Designing a minibinder for a bacterial deaminase-reductase domain

A tyrosine at the end of an acidic stretch of loop marks this binding site, with hydrophobic side chains nearby. The target is a bacterial bifunctional deaminase-reductase C-terminal domain-containing protein, and the binder is a helical miniprotein of 67 residues. Every structure and binding outcome here is a computed prediction, and none comes from an experiment.

Target sequence: MQISAFIATSLDGFIARPDQSIDWLENATSDATEDYGYEAFVKDISSVVMGRKTFQRILTFPQWPFQHQRVIVLSQTMKAVPPSLKDSVQLFDGTPGQLVEILGAEGDTHVYVDGSRAIQSFIDENLLTDITLTTLPILIGDGVSLFGHLDRDVPLKHVSTKAFQNGFVQSHYLFSNCRL

Starting binder: GNTPEGLARARRALRRLAERHPRLYRELAREYGLENYDSVAEALEKFAGKFPLWQRAPILDALEELQ

The predicted pose of the binder on its target:
Amino acid sequence: MQISAFIATSLDGFIARPDQSIDWLENATSDATEDYGYEAFVKDISSVVMGRKTFQRILTFPQWPFQHQRVIVLSQTMKAVPPSLKDSVQLFDGTPGQLVEILGAEGDTHVYVDGSRAIQSFIDENLLTDITLTTLPILIGDGVSLFGHLDRDVPLKHVSTKAFQNGFVQSHYLFSNCRL
Amino acid sequence: GNTPEGLARARRALRRLAERHPRLYRELAREYGLENYDSVAEALEKFAGKFPLWQRAPILDALEELQ
Repeated sequence: MQISAFIATSLDGFIARPDQSIDWLENATSDATEDYGYEAFVKDISSVVMGRKTFQRILTFPQWPFQHQRVIVLSQTMKAVPPSLKDSVQLFDGTPGQLVEILGAEGDTHVYVDGSRAIQSFIDENLLTDITLTTLPILIGDGVSLFGHLDRDVPLKHVSTKAFQNGFVQSHYLFSNCRL
Repeated sequence: GNTPEGLARARRALRRLAERHPRLYRELAREYGLENYDSVAEALEKFAGKFPLWQRAPILDALEELQ
């Protein structure tokens, strides 16, 4: 089972401003036709894992973006999902390790982990297999850190890097200590 | 829907997309049929799905205009 992150940061490592806005990212891509490999990445994704804050932000979209994947929301505090999403969204109050056992038993092959907290929790348990990181040529100075505080060094193996004409740099890394 | 009102919303959404985001509009129009409300709604939904969530705002604004 492959468990992947696909995410963008400022050069100084933030996924959003402190207020959760991503204006700097939206402005940089407002008329871009480049998808940075996203279409190819999501075609084989069976499950999407995210935290409560990420789920609540996606609920503000005019349409639900995950039409072909089940979504698992990691939360100990949420009570229910909107009724319109009850067949496609599940709540889970266990650990990443417990979730990975369940998804593996159900035959999931490629899981997408979205949002900084969910990504950090999978890294903490050595359950993230790889990350595709798109770094934008901008410093925003403060915000939501992608990786946050780590109690230890987490070794990565570099796979590939591509630079785009707009100054975006996308790198793919494997997590060397991933226990999958 | 394909009512006169729905068609008017669809044409307005495409016009705004073309004016504000001409490269996105050109790719959308090249890849999809845009003849009526249903084809425009379907095209915008499929087109949005090609891009990362953080890149979808112009397309989602056009979808909201249809509604």

The tyrosine is target Y36. The binder meets it and its surroundings with the loop between helices 3 and 4, residues F51 to Q55. The start of binder helix 2 lies along target D31 and T33, while helix 4 runs from target E26 and S30 to F61 and P62. Each variant is made from the best design so far and compared with it, and every mutation is in the binder.

1. F51M brings a large predicted loss. In the binder loop, the phenylalanine lies against target T33, E34 and D35, whereas the methionine variant cannot be placed reliably on the target. A flat, rigid ring may fit this stretch better than a flexible chain, and F51 stays.

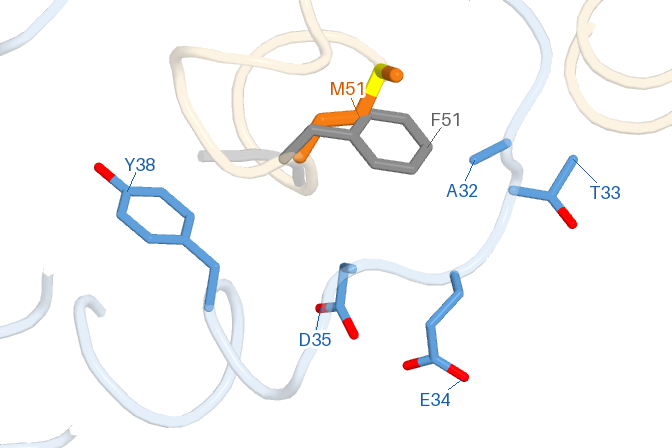
F51M laid onto the earlier pose, with the old side chain gray, the new one orange and target A32, T33, E34, D35 and Y38 blue. These views use one predicted model apiece and draw its polar contacts as dashes; some don't hold up in repeat predictions, and the text doesn't count them.

2. L60Y improves predicted binding. The leucine in helix 4 touches target F61 and P62. Tyrosine keeps those contacts and extends to target Q63, while binder L63 comes to rest on P62. Aromatic rings pair well with phenylalanine and proline, which may explain the gain. L60Y is carried forward.

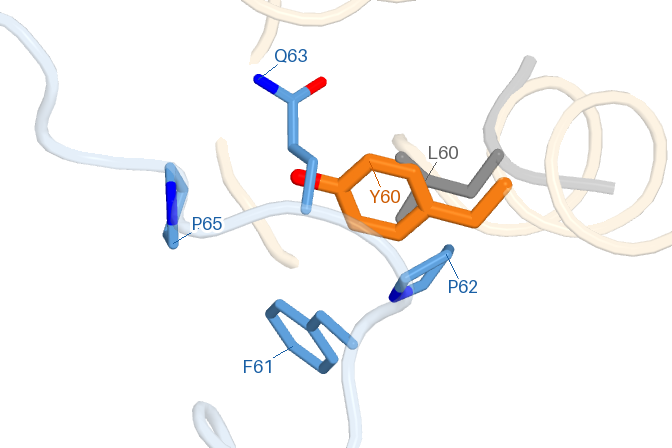
L60Y beside target F61, P62, Q63 and P65.

3. With Y60I, predicted affinity falls sharply. Isoleucine still meets target F61 and P62 but no longer reaches Q63, and binder L63 loses its contact with P62. Hydrophobicity alone seems insufficient here, with ring shape and reach probably mattering too. Y60 is retained.

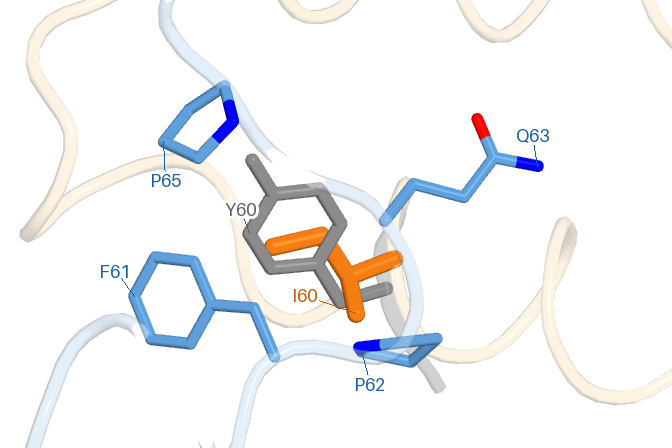
Y60I with target F61, P62, Q63 and P65.

4. A41R leaves predicted binding essentially unchanged. The alanine in helix 3 has no lasting contact with the target, and arginine only grazes target P62. Elsewhere, binder Q67 gains a hydrogen bond to the P62 backbone, while binder H21 loses contact with target D31. The mutation is not kept.

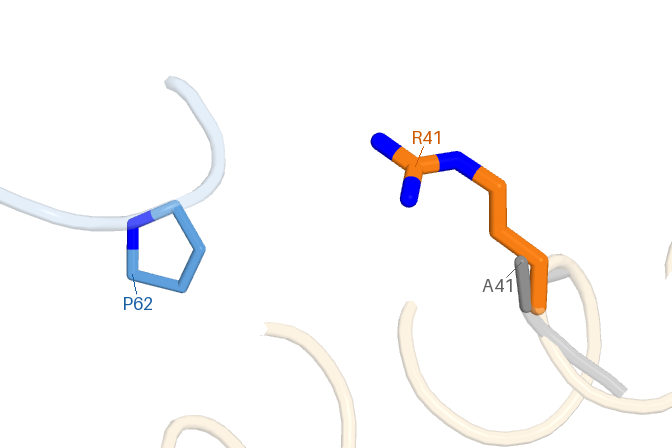
A41R near target P62.

5. The predicted effect of K50R is about neutral. The lysine in helix 3 rests against target E39, and arginine adds a salt bridge to that contact. However, binder H21 and A57 lose their contacts with target D31 and E26, respectively. These losses may offset the bridge, or the charge pair may be worth little in water. K50 remains.

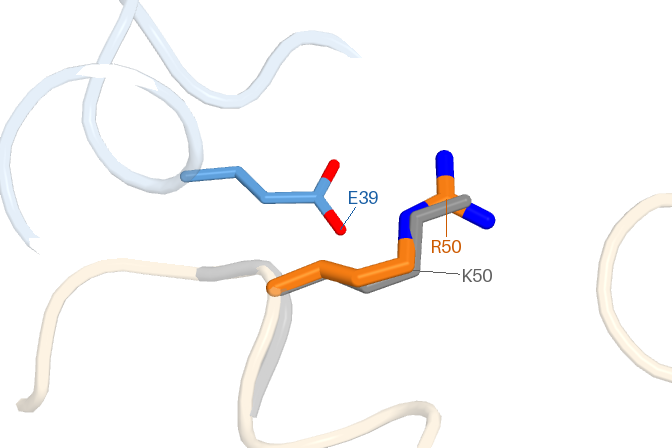
K50R next to target E39.

6. P22N is expected to hurt binding badly. The proline at the start of helix 2 only brushes target D31, yet with asparagine the binder has no dependable placement. So light a contact does not explain the result. Proline may instead shape the backbone that positions binder H21, R23 and L24 for hydrogen bonding to the target, and it stays.

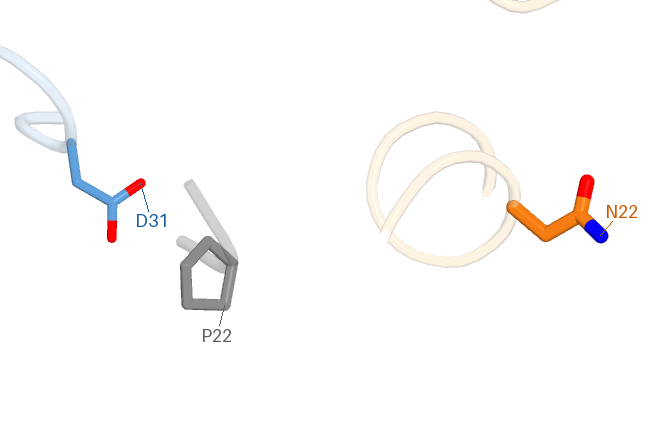
P22N laid onto the earlier pose, near target D31.

7. P58S greatly reduces predicted binding. This proline, early in helix 4, sits against target S30, and the serine variant yields no trustworthy model of the complex. Serine gives up both a nonpolar ring and a backbone constraint, either of which could matter. The design keeps P58.

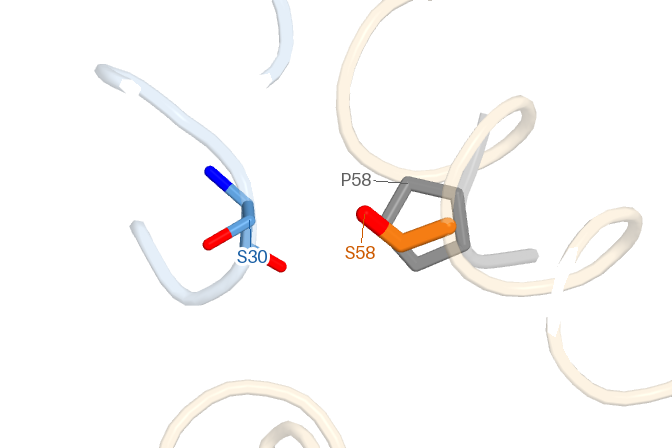
P58S laid onto the earlier pose, beside target S30.

8. E27A makes little difference to predicted affinity. The glutamate in helix 2 leans on target T33, which alanine scarcely reaches, and a salt bridge appears between binder K50 and target E39. The long acidic side chain seems dispensable, but removing it offers no clear benefit, so E27 remains.

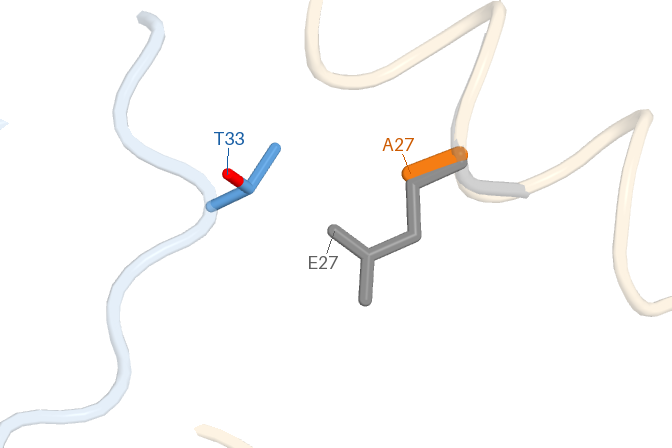
E27A near target T33.

9. With L7N, predicted binding is about the same. Neither leucine nor asparagine at this helix 1 position makes a persistent contact with the target, which probably explains why the change in polarity is tolerated. The mutation is set aside.

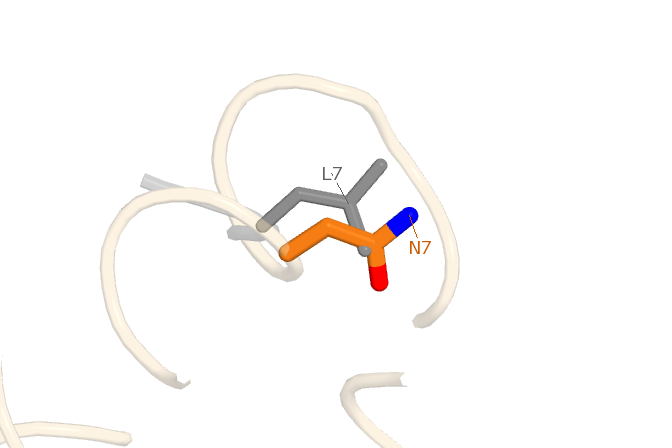
L7N, with no target residue close enough to be drawn.

10. F51Y has a strongly negative predicted effect. In the best design so far, the loop phenylalanine contacts target T33 and D35; with tyrosine, the binder's position becomes uncertain. The added hydroxyl may be crowded, or buried without a partner. Together with F51M, this suggests a need for a plain aromatic ring, and F51 is retained.

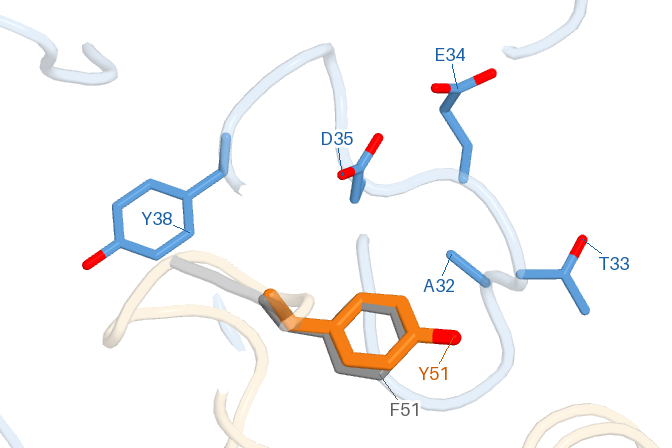
F51Y among target A32, T33, E34, D35 and Y38.

11. E45S gives neither a clear predicted gain nor a loss. The glutamate in helix 3 lies against target Q63, and serine forms a hydrogen bond to it instead. Binder L63 also picks up a contact with Q63. One modest interaction appears to replace another, and the mutation is not carried forward.

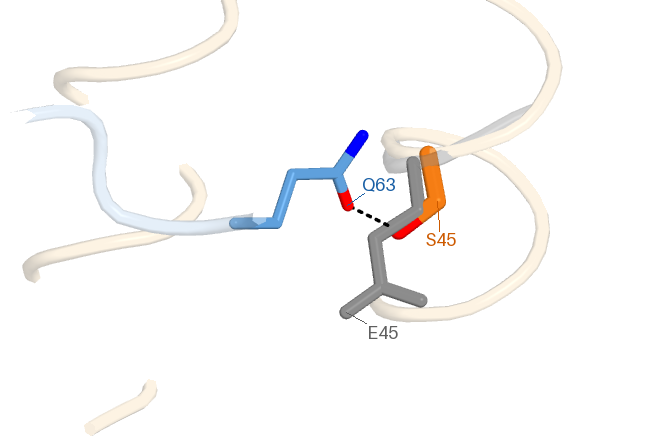
E45S beside target Q63.

12. W54M lowers predicted affinity steeply. The loop tryptophan nestles among target A8, L25, T29 and Y36, and no reliable bound arrangement emerges with methionine. Although hydrophobic, methionine probably cannot fill this space as the broad indole ring does. W54 stays.

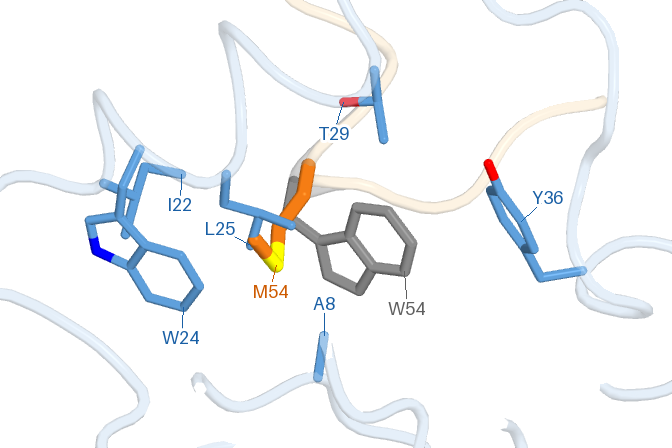
W54M laid onto the earlier pose, among target A8, I22, W24, L25, T29 and Y36.

13. For P58Y, the predicted loss is large. Proline fits against target S30, while the tyrosine variant has no well-defined position on the target. Since small serine and bulky tyrosine both fare poorly, proline's particular shape or its hold on the start of helix 4 is the likely requirement. P58 is kept.

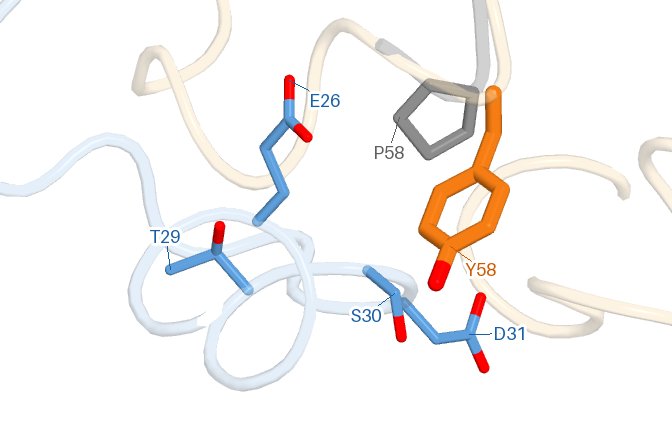
P58Y laid onto the earlier pose, with target E26, T29, S30 and D31.

14. W54T is expected to hurt binding severely. Tryptophan spans target A8, L25, T29 and Y36, but with threonine the complex cannot be modelled with confidence. A short, polar side chain presumably leaves much of the pocket empty, in line with the methionine result. The tryptophan remains.

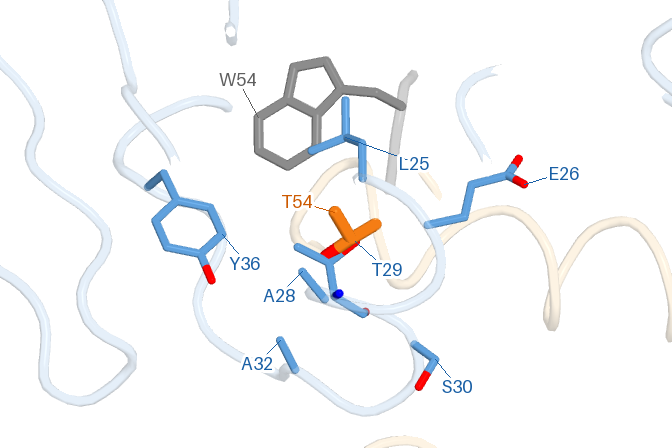
W54T laid onto the earlier pose, with target residues including L25, E26, T29 and Y36.

15. With E64R, predicted affinity rises. The glutamate in helix 4 touches target P62; arginine keeps that contact and adds a hydrogen bond to the backbone of target T60. Binder Y60 now hydrogen bonds to target Q63, and binder Q67 to the P62 backbone, although binder H21 loses contact with target D31. Arginine can donate a hydrogen bond to a backbone carbonyl, which a charged glutamate cannot, and this may secure the end of the helix. E64R joins L60Y in the best design so far.

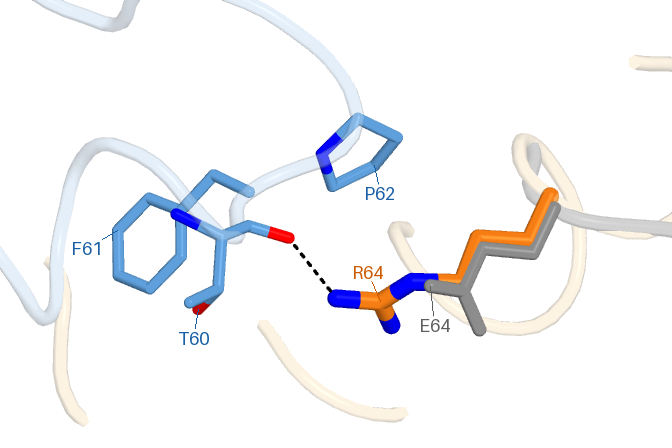
E64R alongside target T60, F61 and P62.

16. Q55Y reduces predicted binding by a wide margin. The loop glutamine lies against target T29 and Y36 and hydrogen bonds to the backbone of target E34. Tyrosine holds no stable contact with the target at all. Its ring is probably too bulky and rigid to reproduce the amide's fit, so Q55 stays.

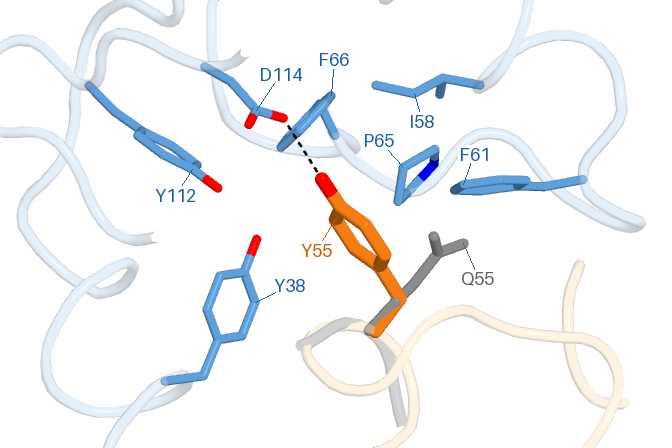
Q55Y with the old binder laid onto the new pose, showing target Y38, I58, F61, P65, F66, Y112 and D114.

17. Y60R produces a large predicted loss. The tyrosine in helix 4 covers target F61, P62 and Q63 and hydrogen bonds to Q63, whereas the arginine variant finds no convincing placement. Arginine has length, but its flexible, charged side chain seems a poor substitute for a ring on this largely nonpolar patch. Y60 is retained.

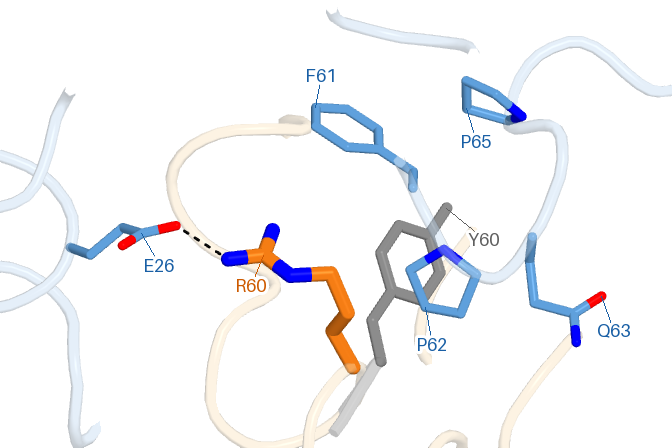
Y60R with target E26, F61, P62, Q63 and P65.

The best design overall is L60Y+E64R. Its predicted binding is greatly improved over the start, and its interface is modelled with confidence.

Final binder: GNTPEGLARARRALRRLAERHPRLYRELAREYGLENYDSVAEALEKFAGKFPLWQRAPIYDALRELQ

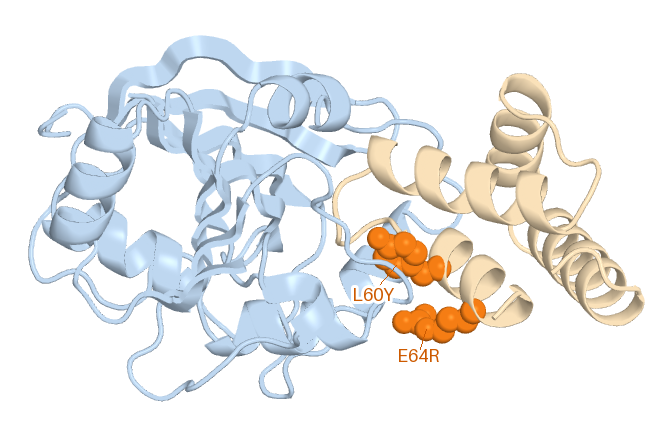
The whole final complex, with the target pale blue, the binder pale orange and the side chains of L60Y+E64R as orange spheres.

The predictions favor a binder whose central loop closely fits the region around target Y36. That means phenylalanine at binder position 51 along target T33 to D35, tryptophan at 54 in the pocket by target A8 and L25, and glutamine at 55 to reach the target E34 backbone. Binder P52 and L53 add nonpolar contacts, the latter with target I58, F61, P65 and F66, though neither position is varied here.

Along helix 4, the predictions favor tyrosine at 60 over target F61 to Q63, and arginine at 64 as a hydrogen bond donor to the target T60 backbone. They also favor keeping the binder prolines at 22 and 58, whose value may lie partly in shaping the backbone.

The changes to avoid are smaller side chains at 54, methionine or an added hydroxyl at 51, a bulky ring at 55, and nonaromatic residues at 60. The mutations tried at binder positions 7, 27, 41, 45 and 50 leave predicted binding about unchanged, even where a salt bridge or hydrogen bond appears, so a new polar contact alone is no assurance of a predicted gain.